Substitutions in a nanobody against an anti-sigma factor antagonist

The target was an anti-sigma factor antagonist from Sphaerisporangium.

Target sequence: MVYPARETGLEIQQRHVGACTVVEIAGELDMYAVPRLRATLDLALKARRPPCLVLDLGRAAFCDSLGLGLLVSTLNRVREAGGRLALVVGPGMISRLLAITNLDHHFETYATCEEAVAVVEAA

Starting nanobody, numbered sequentially along the chain: EVQLVESGGGVVQPGRSLRLSCAASGFKVSSISMHWVRQAPGKGLEWIGNIAYFGKTNYNPSLKSLVTISRDDSTNTLYLQMNSLRAEDTAIYYCAKEALPVEDGIIYVYLDYWGKGTLVTVSS

Predicted starting complex, target first:
Amino acid sequence: MVYPARETGLEIQQRHVGACTVVEIAGELDMYAVPRLRATLDLALKARRPPCLVLDLGRAAFCDSLGLGLLVSTLNRVREAGGRLALVVGPGMISRLLAITNLDHHFETYATCEEAVAVVEAA
Amino acid sequence: EVQLVESGGGVVQPGRSLRLSCAASGFKVSSISMHWVRQAPGKGLEWIGNIAYFGKTNYNPSLKSLVTISRDDSTNTLYLQMNSLRAEDTAIYYCAKEALPVEDGIIYVYLDYWGKGTLVTVSS
């Protein structure tokens, strides 16, 4: 059974593209997912200074208030370290959630990971 | 100790342009969203616009054609350029630092530090 070896509703992959760390999240970003994703982001933030971080949410189906809180906390940590954070969001639930909460003005967002990396790395 | 000091205000004639400055200390203007807000005599606060830490600007739609926000990261200074000034632009102009704390999954957005303001008087 795959479920016990991999959390149902959450996949996290991390890779390096040039100076940037790309963290891809698939599934649901909720209270179950938050501790694991936070641990991944803690390591990503320590790996490079200043941090250049891309969170790819293109395959994330859902994000609740705890997931949003983690995104904002990560933004704060990246900014405090003098770095840059971009989100990859497609049309759908997460882009609407950012707009409804007025968080779309706080996050730098792109439709594709390629766009996000190109802009954040050039900065 | 966070401090914001606006300058560049004064009396100007209608139709002229004016650039206001906001010198910041105790934090980097490039690390958070920075805002300009004004208050005309006897009126409430009116949001002018902001500049995000990554440089994107957003403006009050009613003022968008008249104002430009910029910053100089090397001097830690925020600017407000105002064009085609009108009598209704007479106000105290404030720069303000945004705070975006997260507490128990709740995200708060507010302006935690403000300058004392600089008075702009447009005499017609």
């Amino acid at each position: 059974m795959v479920y016990p070896a991999r959390e149902t509703g959450l996949e996290i992959q991390q890779r390096h593209v040039g100076a940037c760390t790309v963290v891809e999240i698939a599934g649901e970003l909720d209270m179950y997912a938050v501790p694991r994703l936070r641990a991944t982001l803690d390591l990503a933030l320590k790996a490079r200074r200043p941090p250049c971080l891309v969170l790819d949410l293109g395959r994330a189906a859902f994000c609740d208030s705890l997931g949003l809180g983690l995104l904002v906390s990560t933004l704060n940590r990246v900014r405090e370290a003098g770095g840059r954070l971009a989100l990859v969001v497609g049309p759908g639930m997460i882009s609407r959630l950012l707009a409804i909460t007025n968080l779309d003005h706080h996050f730098e967002t792109y439709a594709t990971c390629e766009e996000a990396v190109a802009v954040v790395e050039a900065a | 100790e966070v401090q914001l000091v606006e300058s560049g205000g004064g009396v100007v004639q209608p139709g002229r342009s004016l650039r206001l400055s906001c010198a910041a200390s105790g934090f980097k203007v490039s690390s958070i969203s920075m805002h300009w807000v004004r208050q005309a005599p006897g009126k409430g606060l009116e949001w002018i616009g902001n500049i995000a830490y990554f440089g994107k600007t957003n403006y009050n739609p009613s003022l968008k054609s008249l104002v430009t926000i910029s910053r100089d990261d090397s001097t830690n200074t925020l600017y407000l350029q105002m064009n085609s000034l009108r009598a209704e632009d007479t106000a105290i102009y404030y720069c303000a630092k945004e705070a975006l704390p997260v507490e128990d999954g709740i995200i708060y957005v507010y302006l935690d530090y403000w300058g004392k303001g600089t008075l702009v008087t447009v005499s017609s």

Every structure and binding effect described here was predicted by computation, not measured.

The first step, F54Y in the binder's CDR2, was predicted to be deleterious. Phe54 lay against the target's His106, Phe107 and Glu108. Tyrosine added a hydrogen bond to the backbone of Phe107 but lost contact with His106, and the new bond apparently did not repay that loss or the cost of taking a hydroxyl out of water. The starting design remained the running best.

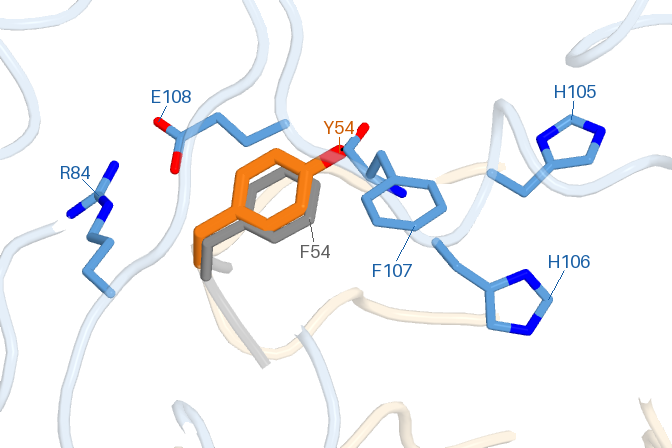
F54Y, with the old side chain in gray, the new one in orange and target residues, including His106, Phe107 and Glu108, in blue. These views use one predicted model apiece and draw its polar contacts as dashes; only those that persist from model to model count as bonds in the text.

With F54L, predicted affinity fell sharply. The variant could not be placed reliably on the target, so its contacts were unknown. Leucine is hydrophobic too, but its branched shape may have been a poor replacement for a flat ring. Phe54 stayed.

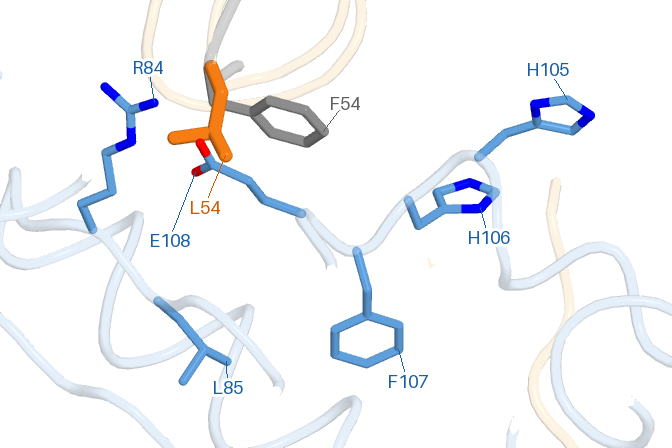
F54L laid onto the earlier design's pose, near target His106, Phe107 and Glu108.

The CDR1 substitution I32Y was expected to enhance affinity and gave a new running best. Ile32 had only grazed target Arg79, and tyrosine made similarly light contact with Arg79 and Glu80. Elsewhere, binder Ser31 gained a hydrogen bond to the backbone of Arg79, and binder Phe54 came against target Arg84. The benefit may therefore have been indirect, with the larger residue helping its neighbors settle.

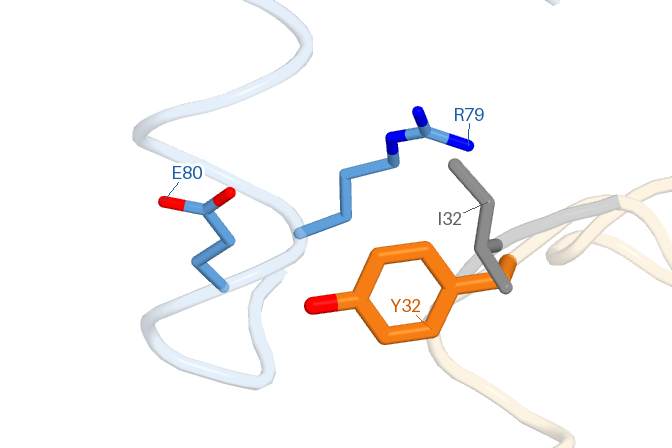
I32Y beside target Arg79 and Glu80.

The calculation favored N58R in CDR2, and it joined Tyr32 in the running best. Asn58 had both touched and hydrogen-bonded to target His105, whereas arginine kept the contact without the bond. Binder Glu98 also stopped packing against target His106. These contacts did not explain the improvement.

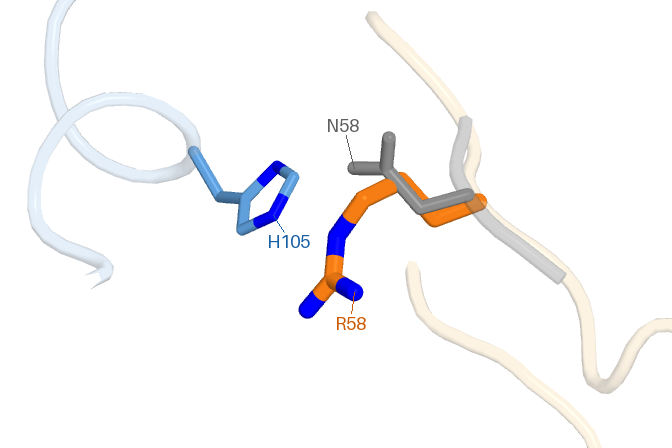
N58R beside target His105.

In CDR3, V109F was predicted to be harmful. Both valine and phenylalanine rested against target His106. With the ring present, binder Glu98 regained its packing against His106, while binder Tyr32 lost touch with target Glu80. The extra bulk may have shifted the fit without finding any new partner of its own. Val109 was retained.

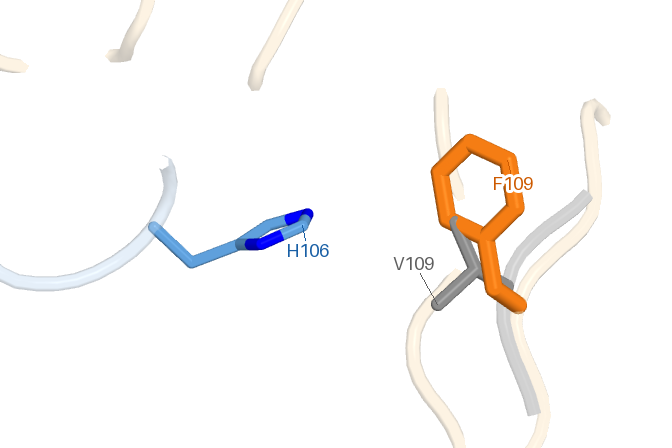
V109F beside target His106.

The next step, F54D, was strongly disfavored by the calculation and was not kept. In the running best, Phe54 lay against target Arg84, Phe107 and Glu108, but the aspartate variant yielded no dependable model of the complex. Removing the ring and putting a negative charge near Glu108 could both have contributed, despite the nearby arginine.

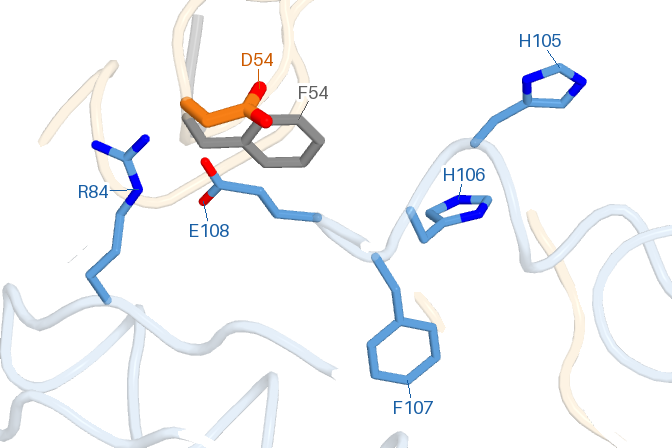
F54D superimposed on the earlier design's pose, with target Arg84, Phe107 and Glu108.

V102L in CDR3 was expected to reduce affinity greatly. Val102 sat against Gly69 and Val72 on a target helix, and with leucine the binding arrangement became uncertain. Glycine lets a partner approach a helix closely, so there may have been little room for even one more carbon. The running best kept valine.

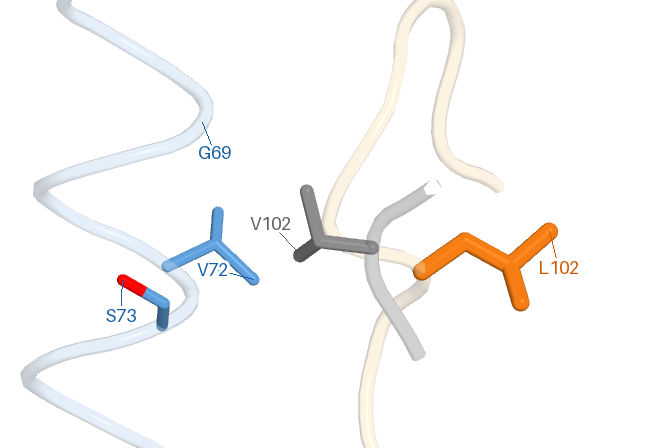
V102L next to target Gly69, Val72 and Ser73.

Predicted affinity rose with S33D in CDR1. Ser33 had made only glancing contact with target Arg79, whereas aspartate formed a salt bridge with it. Pairing a negative carboxylate with this positive side chain was the likely source of the gain. Asp33 was carried forward alongside Tyr32 and Arg58.

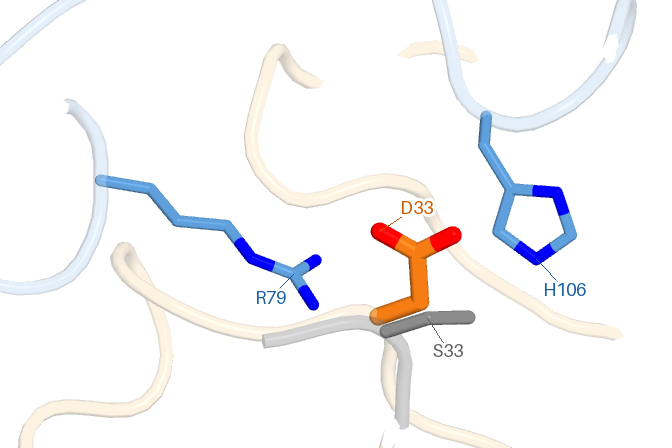
S33D with target Arg79 and His106.

G105S in CDR3 was predicted to be highly deleterious. Binder Gly105 only brushed target Ser65, and the serine variant had no trustworthy placement, so contacts offered little explanation. Glycine can adopt backbone angles that are costly for other residues, and the loop may have depended on that freedom. Glycine was left in place.

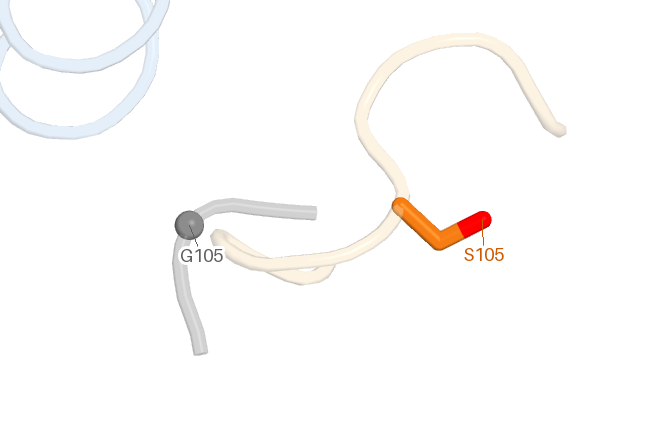
G105S laid onto the earlier design's pose, with no target residue close enough to be drawn.

The CDR2 substitution Y53Q lowered predicted affinity steeply and was discarded. Tyr53 had pressed against target Leu75 and Arg79 while hydrogen-bonding to the backbone of Leu85. No reliable complex emerged with glutamine, which can form hydrogen bonds but probably lacked the reach and broad surface to do both jobs.

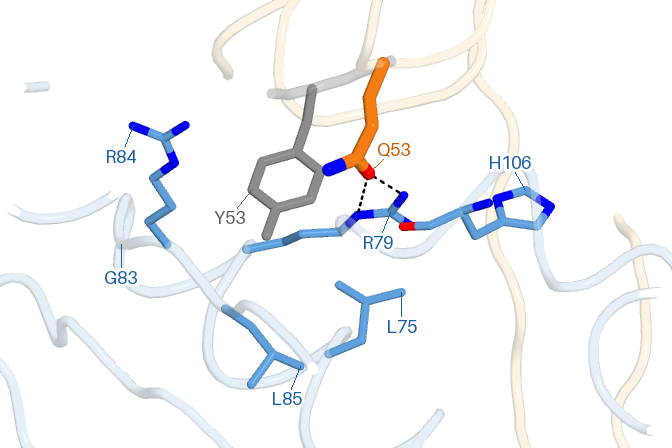
Y53Q among target Leu75, Arg79 and Leu85.

F54G was predicted to be very harmful, leaving the running best unchanged. It removed the side chain that had met target Arg84, Phe107 and Glu108, and the binder's position could no longer be assigned with confidence. Added flexibility in CDR2 may have compounded the lost packing.

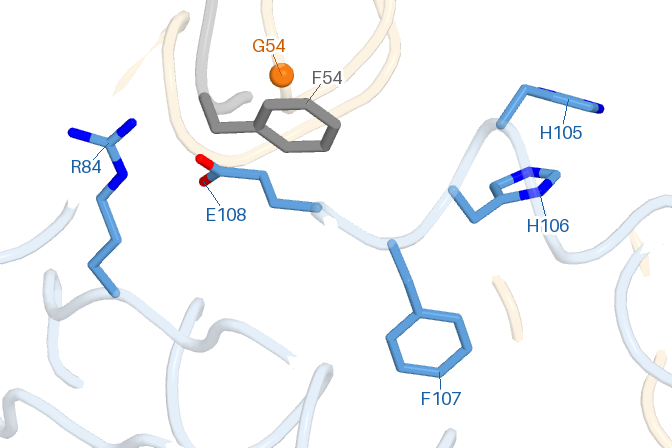
F54G near target Arg84, Phe107 and Glu108.

At the same position, F54A was expected to reduce affinity, though less drastically. Alanine kept contact with target Glu108 but lost Arg84 and Phe107, and phenylalanine was again retained. Since the larger leucine had suffered a heavier penalty, albeit in an earlier design, size alone did not order these variants. Together they suggested a specific fit for an unmodified phenyl ring.

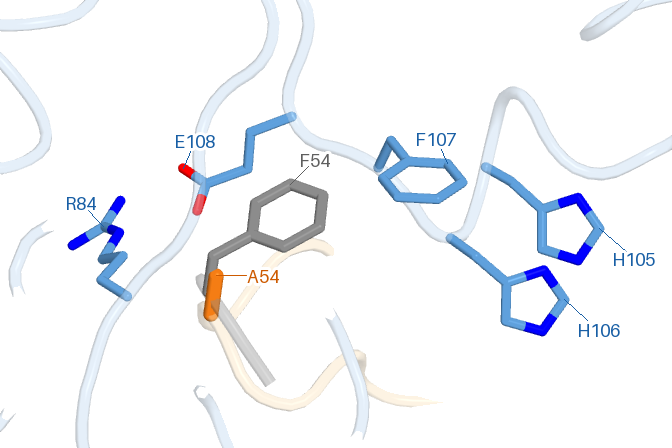
F54A near target Arg84, Phe107 and Glu108.

With I107R in CDR3, predicted affinity dropped by a large margin. Ile107 had covered a nonpolar patch formed by target Leu68, Gly69, Val72 and Leu103, of which arginine reached only Leu103. Binder Leu100 also lost its contacts with target Val72 and His106 and its backbone hydrogen bond to Asn76, lying instead against Asn76, Arg79 and Glu80. The patch seemed to reject the charge, disturbing the way the loop sat. Ile107 stayed.

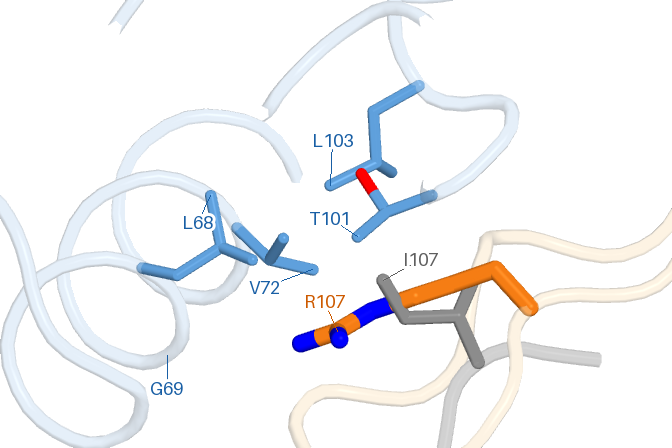
I107R, with the old binder laid onto the new pose, near target Leu68, Gly69, Val72 and Leu103.

The calculation heavily disfavored Y53K, and tyrosine was kept. The variant gave no credible binding geometry. Lysine would lack the ring that lay against target Leu75 and Arg79, and would bring a positive charge close to that arginine. Because neutral glutamine had also fared badly, losing tyrosine's packing and its bond to the Leu85 backbone was the simpler shared explanation.

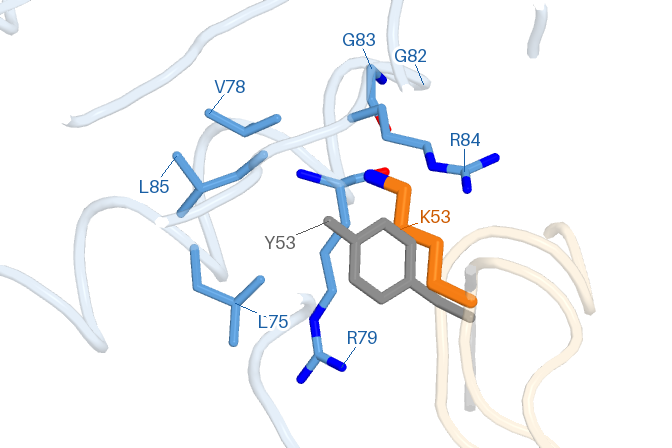
Y53K superimposed on the earlier design's pose, with target Leu75, Arg79 and Leu85.

R58A was predicted to be deleterious, so Arg58 remained. Arginine had leaned against target His105, whereas alanine made no consistent contact with the target. Reaching His105 probably mattered, although this did not explain why arginine had outranked asparagine, which also reached it.

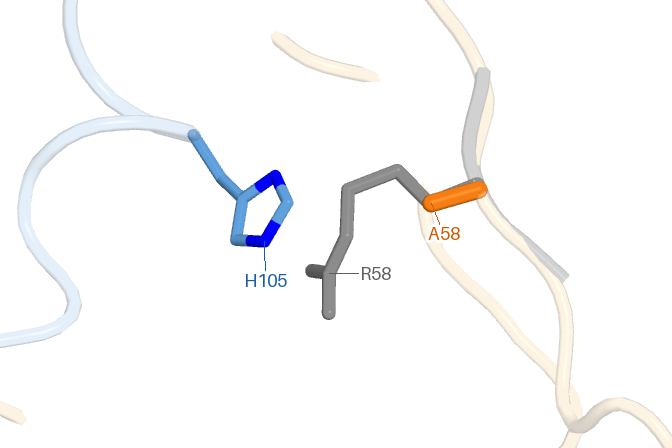
R58A beside target His105.

The best design overall carried I32Y/S33D/N58R, and its predicted affinity was far above that of the start, with a confidently modelled interface.

Final sequence: EVQLVESGGGVVQPGRSLRLSCAASGFKVSSYDMHWVRQAPGKGLEWIGNIAYFGKTRYNPSLKSLVTISRDDSTNTLYLQMNSLRAEDTAIYYCAKEALPVEDGIIYVYLDYWGKGTLVTVSS

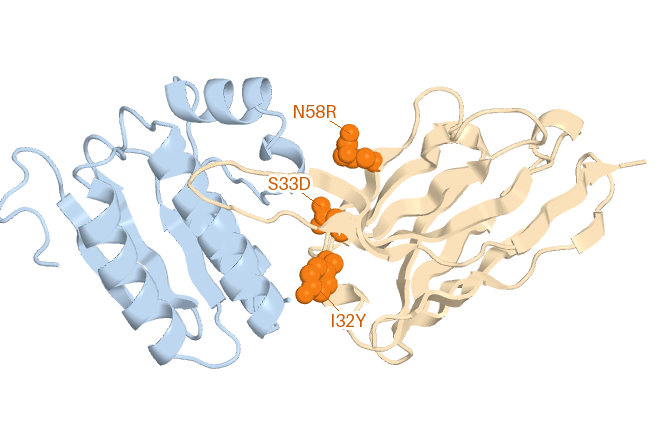
The whole final complex, with the target in pale blue, the binder in pale orange and the side chains changed by I32Y/S33D/N58R as orange spheres.

For this target, the predictions favored aliphatic CDR3 residues on the helical surface around target Val72. Binder Leu100, Val102 and Ile107 covered that surface, while binder Glu98 hydrogen-bonded to target His106 and binder Val109 rested against it. In CDR2, the calculation preferred two particular aromatics: Tyr53, to meet target Leu75, Arg79 and the Leu85 backbone, and Phe54, to meet target Arg84, Phe107 and Glu108. It also favored a long arginine at binder position 58 beside target His105. Around target Arg79, the preferred CDR1 offered an acidic Asp33 for the side chain and Ser31 for the backbone, with Tyr32 possibly helping indirectly.

The predictions argued against replacing either CDR2 aromatic, adding bulk at binder positions 102 or 109, giving binder Gly105 a side chain, or putting a positive charge at binder position 107. Even substitutions that looked conservative, such as F54Y and V102L, were expected to cost affinity.